Mutations in a minibinder against a DUF7736 domain-containing protein

The target is a DUF7736 domain-containing protein.

Target sequence: MAETHEFPTLEVATAMTGIALCSTSISRMHEIATVLAGHDVWTHELGHRETMDAIGAHARIGLPDMPTRHEAEANWKAAAEKATSAYGDTVTVTRGTMQRSADPVSTLAGMMNKPAA

Starting binder sequence: SAELERVLEEFEARMAELFARLPPSEERRREVLAAFDDLVRRLRAIPGMPEAVVRSIVENKGRFYELIAQSEEVGRERRREQ

Backbone model:
């Protein structure tokens, strides 16, 4: 069964775009990114564009009407309005199924996980 | 490696503590940059650490800083509208 979570729509849009559309906390960003990806996402990865772009693209399959990064960069207020118009104030997110990337930053984060027993 | 794991765990703990203790502020932003600078320094000291990894962390520092700065600005904008 697919695992689902409810989060504030603008926080999800912020995680998907990498552009702040609301005031949020680092712990919320970490939690949301982890759910969207389906694997642990560490704080040092939150600024890594390739990692966050891949997560955003994966999440967009289930959330196709979210603003893009380009839209959020161009006008964050319009992007925030697009997100809430499409999904309301809260949105249900299905946990992602991504495999951890092999890029250098994601490889570092994977080293912090325990080996399989 | 145990050293790599310790460096990363201490960085994550430091970041969590900063955001728990400090409100949105210039001071918090400075502490975030200092934490990233310390992370970069400690990673470079690990034998065999690829330079590409260190460069990626430096780039991530900049993006993370911009994200929190923008989040603070957005928060101010929304309070003014109320």
């Amino acid at each position: 069964m697919a695992e689902t979570h409810e989060f504030p729509t603008l926080e999800v849009a912020t995680a998907m775009t990498g552009i702040a559309l609301c005031s949020t906390s680092i712990s919320r960003m970490h939690e949301i990114a982890t759910v969207l990806a389906g694997h642990d996402v560490w704080t040092h990865e939150l600024g890594h564009r390739e990692t966050m772009d891949a997560i955003g693209a994966h999440a967009r399959i289930g959330l196709p009407d979210m603003p893009t990064r380009h839209e959020a960069e161009a006008n964050w207020k319009a992007a925030a309005e697009k997100a809430t118009s499409a999904y309301g104030d809260t949105v249900t997110v299905t946990r992602g199924t991504m495999q951890r990337s092999a890029d250098p930053v994601s490889t570092l984060a994977g080293m912090m996980n325990k080996p399989a027993a | 490696s145990a050293e790599l794991e310790r460096v990363l765990e201490e960085f994550e703990a430091r970041m969590a503590e900063l955001f728990a203790r400090l409100p949105p502020s210039e001071e918090r932003r400075r502490e975030v940059l200092a934490a990233f600078d310390d992370l970069v320094r400690r990673l470079r000291a690990i034998p065999g650490m690829p330079e590409a990894v260190v460069r990626s962390i430096v780039e991530n520092k900049g993006r993370f800083y911009e994200l929190i700065a923008q989040s603070e600005e957005v928060g101010r904008e929304r309070r003014r509208e109320q």

All structures and binding effects here are model predictions, and experiments might show otherwise.

1. The first variant is E12D+V74I. Binder E12 lies against target W42 and hydrogen-bonds to T43 and the H44 backbone, while binder V74 touches target C22 and W76. The model says the pair strengthens the interface, and the variant becomes the template, the design on which further mutations are made. D12 keeps the bonds to target T43, and I74 adds target A20 and L21. Its extra carbon probably buries more nonpolar surface, though this variant cannot apportion the credit.

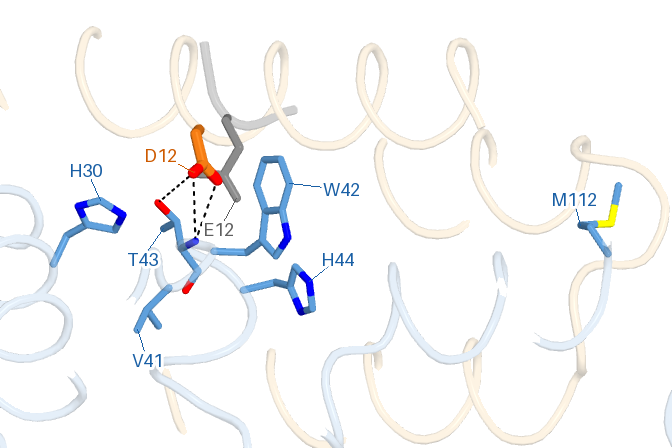
E12D, with the old side chain gray, the new one orange, and target residues including W42, T43 and H44 blue. These views use one predicted model apiece and draw its polar contacts as dashes; some don't hold up in repeat predictions, and the text doesn't count them.

2. S56T alters a third-helix serine that only grazes target H48. With it in place, the binder is predicted to outbind the template, and the mutation is kept. T56 also only grazes H48, but binder N60 gains a hydrogen bond to target H44. The added methyl group may help seat the helix.

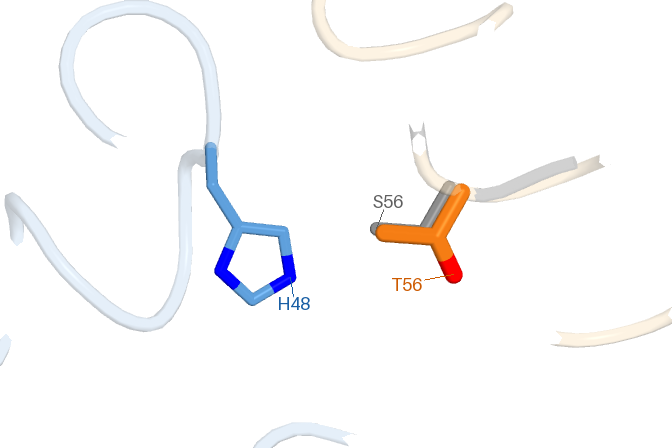
S56T beside target H48.

3. In V53A+E72D, the valine rests on target P104 and V105, and the glutamate has no lasting contact. Once both mutations are made, the modelled interaction is strengthened, and this becomes the template. A53 meets target L108, and binder P50 reaches target A109. A smaller side chain may let this end of the helix settle differently, but its effect is not isolated.

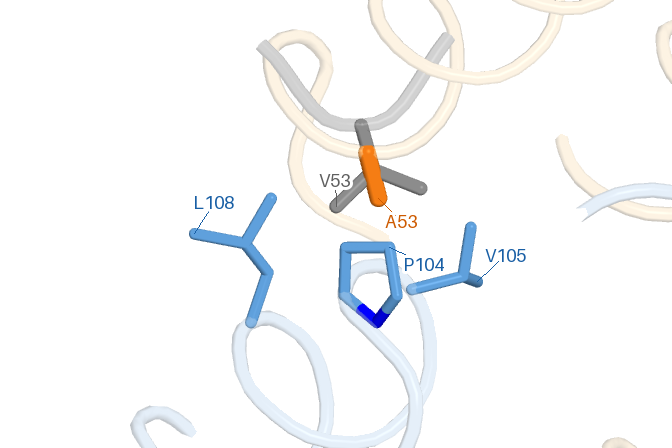
V53A among target P104, V105 and L108.

4. E5I+E66R replaces a first-helix glutamate lying on target W42 and a third-helix glutamate with no steady partner. So mutated, the binder is expected to bind about as strongly, and the template stays. I5 merely brushes W42 and R66 remains free, suggesting that close packing at binder position 5 is dispensable.

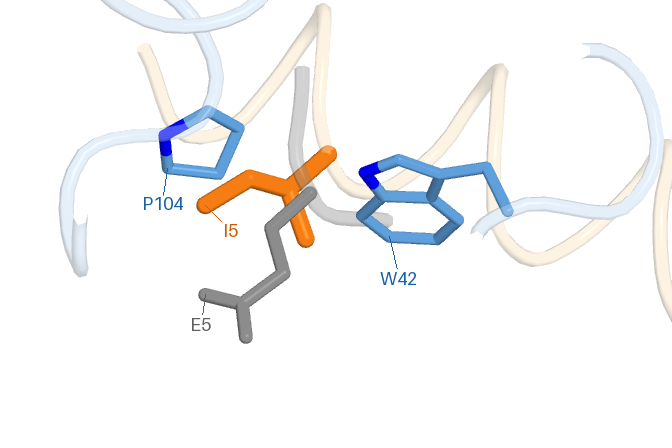
E5I near target W42 and P104.

5. F11Y+E59L changes a ring set against target T43 and H44 and a glutamate that skims target G47. After these mutations, predicted affinity is far lower, and neither is kept. Y11 has the same neighbours, L59 makes no steady contact, and binder N60 loses a hydrogen bond to target H44. The cost of burying the tyrosine hydroxyl is a plausible cause, although L59 may contribute.

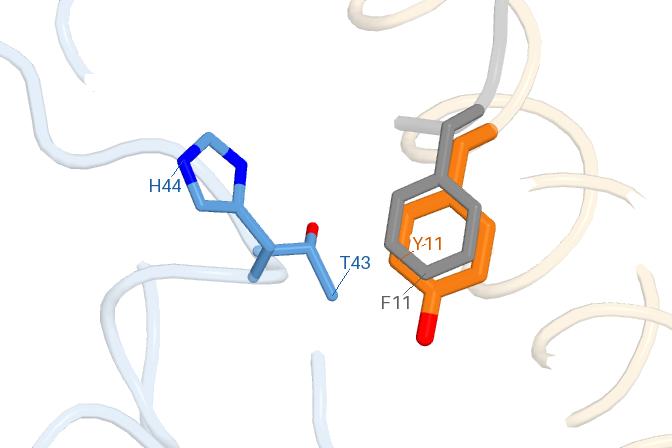
F11Y against target T43 and H44.

6. D12R+A52S replaces the aspartate bonded to target T43 and an alanine at the edge of target L108. The model says this weakens the interface, so the template stands. R12 forms a salt bridge with target D40 but gives up the hydrogen bonds to T43, and S52 is out of contact. The new ion pair apparently does not repay what is lost.

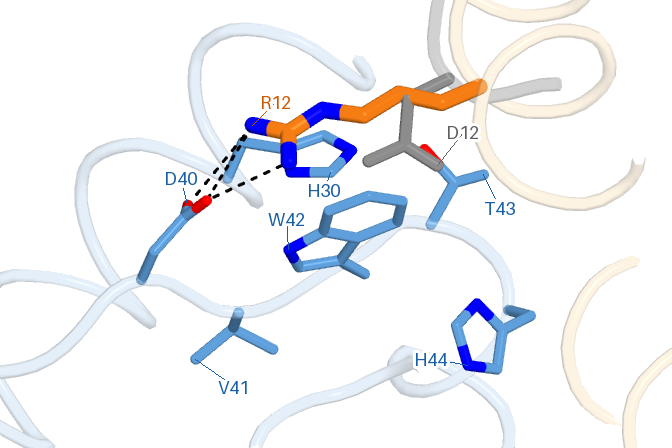
D12R with target D40, W42 and T43.

7. In I57Q+L67H, the isoleucine sits on target H44 and V105, and the leucine on target I19 and A20. With both mutations in place, the binder is predicted to fall far short of the template, which is retained. The model cannot place this variant reliably, so its contacts are unknown. Putting polar groups into two hydrophobic patches probably removes much of the third helix's grip.

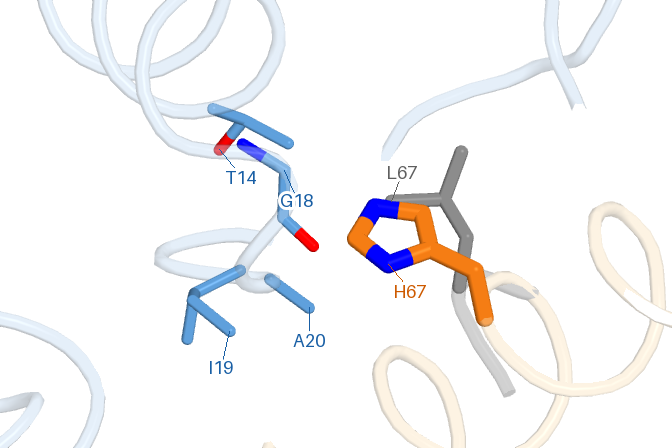
L67H near target G18, I19 and A20.

8. S71L replaces a serine that hydrogen-bonds to the backbone of target T24. Once it is made, the computed interaction is roughly preserved, and the template is unchanged. L71 lies against target A20, T24 and I26, so nonpolar packing seems to offset the lost bond.

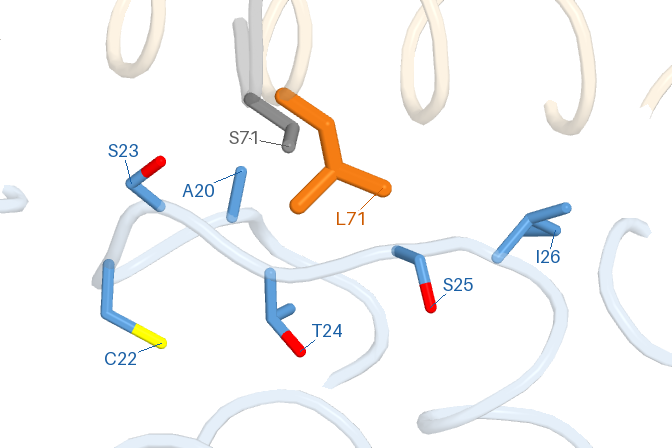
S71L among target A20, T24 and I26.

9. D12H+T56E changes the aspartate at target W42 and T43 and the threonine that now rests on target P104. This binder is expected to bind less strongly and is set aside. H12 reaches target H30 and still bonds to T43, but no longer to its backbone, while E56 bonds to target H48. Losing the backbone bond, as also happens with arginine, may be the cost.

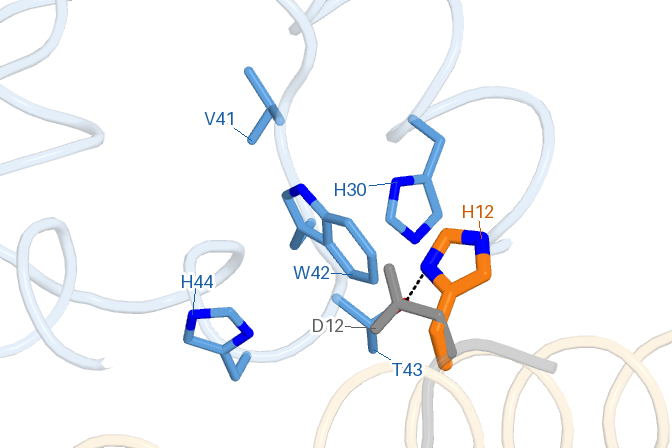
D12H with target H30, W42 and T43.

10. F11W+S71N alters the ring on target T43 and H44 and the serine bonded to target T24. Afterwards the predicted affinity is much lower, and the template stays. W11 has no steady contact, and N71 touches target S23 and T24 without the bond. Since leucine at 71 forfeits that bond harmlessly, the bulky tryptophan is the likelier cause.

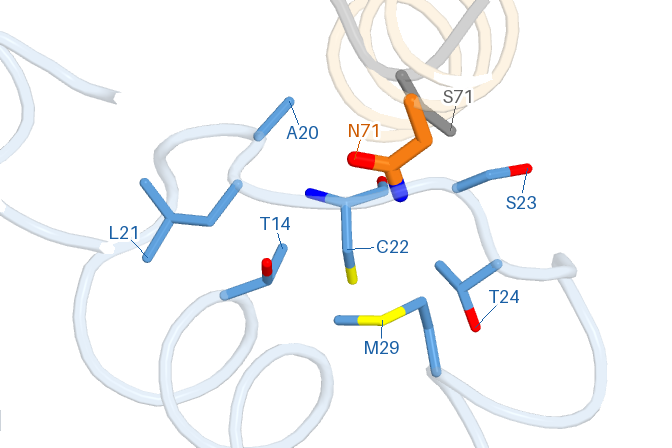
S71N beside target S23 and T24.

11. E5R reverses the charge of the glutamate lying on target W42. The model says it weakens the interface, and it is dropped. R5 finds no steady partner, binder L4 moves from target V105 to L108, and binder P50 leaves target A109. Because isoleucine is tolerated with little contact, the positive charge or these shifts may matter more than the lost packing.

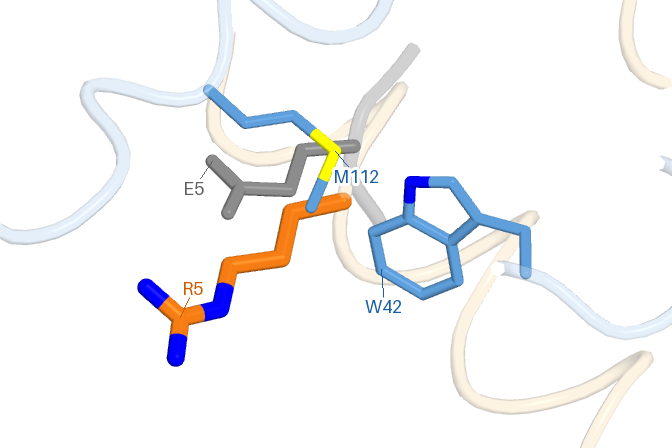
E5R near target W42 and M112.

12. A53V+I74V restores two starting residues, where the alanine touches target L108 and the isoleucine spans target A20, L21, C22 and W76. With the valines in place, the modelled binder underperforms the template and does not replace it. V53 still meets L108, whereas V74 loses A20 and L21, which points tentatively to binder position 74.

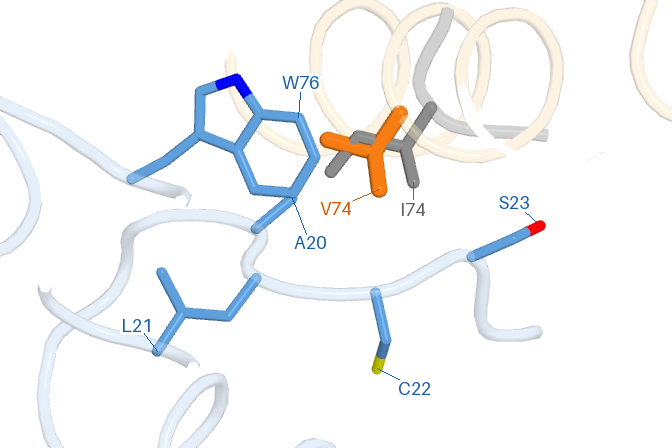
I74V with target A20, L21, C22 and W76.

13. L43E changes a leucine of the binder's second helix that touches target V105. Once it is made, the predicted interaction is about the same, and the template keeps leucine. E43 has no lasting contact, and binder N60 loses its bond to the target H44 backbone. The leucine's contact is probably peripheral.

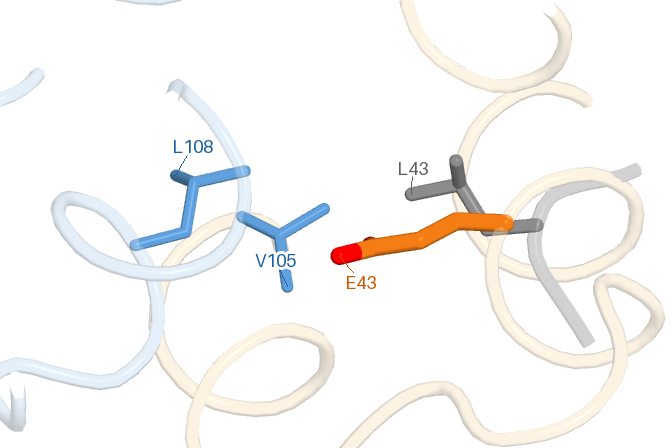
L43E near target V105 and L108.

14. In M15F+N60Q, the methionine leans on target T43, while the asparagine hydrogen-bonds to target H44 and lies along G47 and H48. So mutated, the binder is expected to bind far less strongly, and the template stands. F15 meets target T43 and H44, and Q60 makes no bonds to H44. Target T43 also loses its contact with binder F11 and a bond to binder D12. Crowding by the ring and the longer reach of glutamine may both contribute.

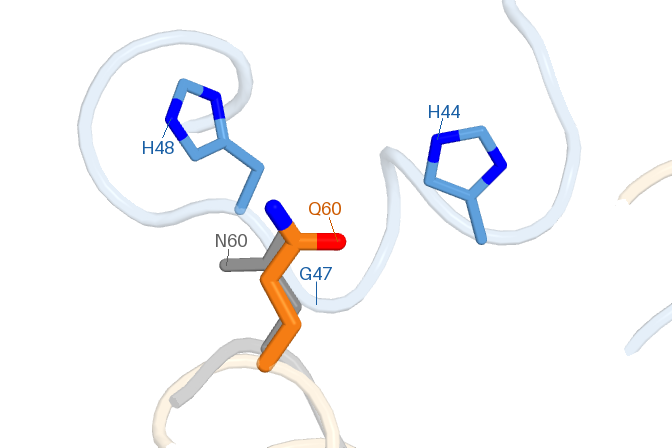
N60Q with target H44, G47 and H48.

15. F36W+R63N changes a second-helix ring on target H44 and an arginine lying against target G47 and the like-charged R49. After these mutations, computed affinity is about the same, and neither is adopted. W36 still touches H44, and N63 bonds to the G47 backbone. Relief of charge repulsion may be offset by a bond lost between binder N60 and target H44.

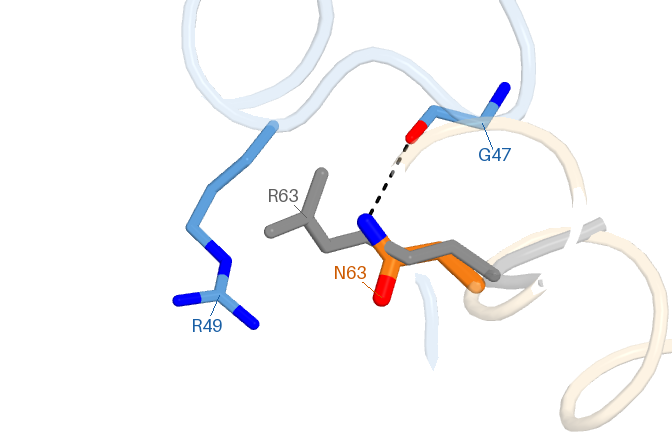
R63N beside target G47 and R49.

16. I57N+F64Y alters the isoleucine on target H44 and V105 and the ring set among target I26, T43 and L46. The model says the pair greatly weakens the interface, so it is discarded. The binder shifts: N57 meets target L108, Y64 bonds to the target I26 backbone, and binder F11 leaves target T43 and H44. Added polarity at these nonpolar positions probably disturbs the central packing.

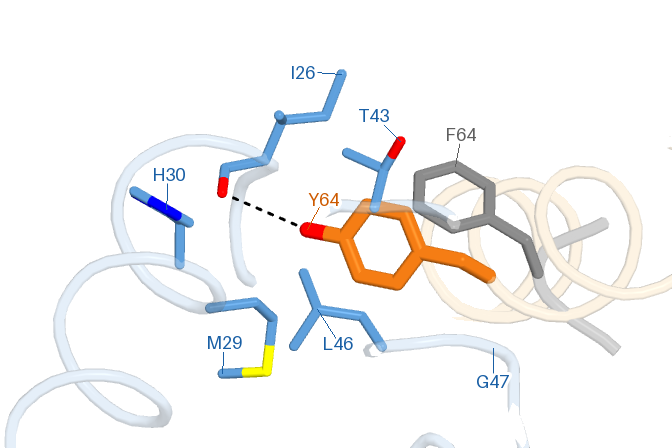
F64Y among target I26, M29, T43 and L46.

17. I74V alone shortens the side chain covering target A20, L21, C22 and W76. With it in place, the binder is predicted to underperform the template, so isoleucine stays. V74 holds only C22 and W76, although binder R78 gains a bond to the target L21 backbone. This isolates a benefit of isoleucine, most likely its reach to target A20 and L21.

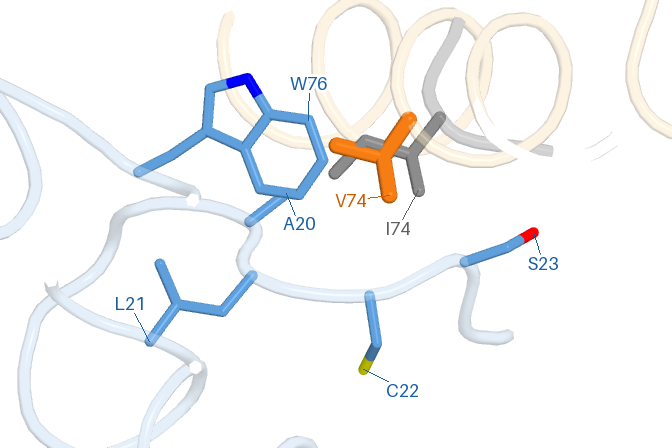
I74V beside target A20, L21, C22 and W76.

18. M15H+A53Y replaces the methionine on target T43 and the alanine on target L108. After these mutations, predicted affinity is far lower, and the template is retained. H15 only brushes target I26, while Y53 spreads over target L108, A109 and M112. The binder shifts, and its F11 loses target T43 and H44. The tyrosine may wedge it out of position, though the histidine could share the blame.

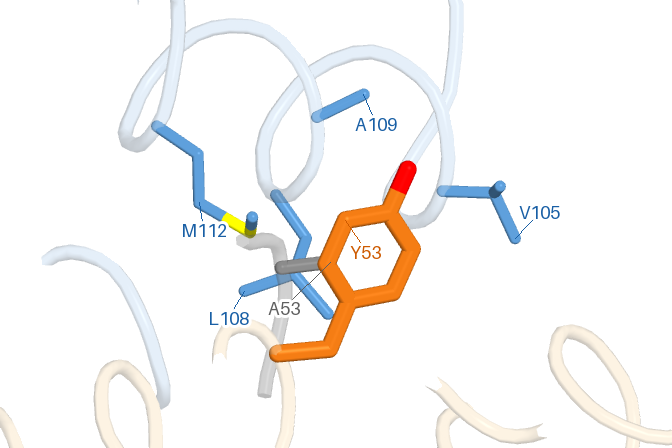
A53Y among target L108, A109 and M112.

The best design is variant 3, which carries E12D+V53A+S56T+E72D+V74I. It is predicted to bind far better than the start, with a confidently modelled interface.

Final sequence: SAELERVLEEFDARMAELFARLPPSEERRREVLAAFDDLVRRLRAIPGMPEAAVRTIVENKGRFYELIAQSDEIGRERRREQ

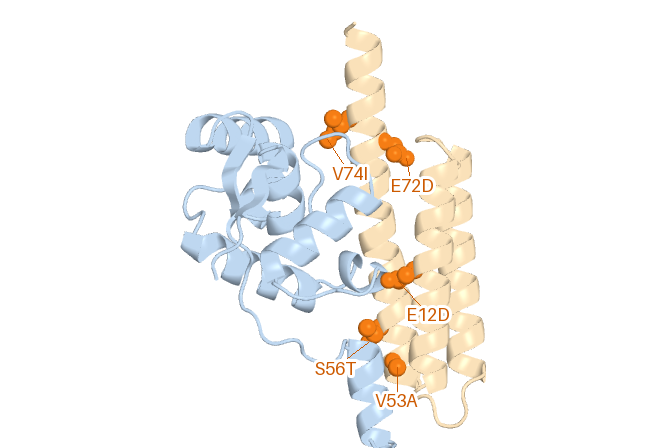
The final complex, with the target pale blue, the binder pale orange, and side chains that differ from the start as orange spheres.

The predictions favor a binder whose first and third helices close around target T43 and H44. On the binder, this means phenylalanine at 11, aspartate at 12 to bond with T43, methionine at 15, and asparagine at 60 to bond with H44. They also favor nonpolar I57, F64 and L67 along the third helix, and a small residue at 53. These preferences come from paired mutations, whereas threonine at 56 and isoleucine at 74 each have the support of a single mutation.

Binder positions 36, 43, 63, 66 and 71 accept some change with little predicted effect. The predictions argue against arginine at 5, arginine or histidine at 12, bulkier rings at 11, 15 or 53, and polar groups in the hydrophobic patches. A new salt bridge or hydrogen bond is not expected to help if it comes at the expense of the fit around target T43 and H44.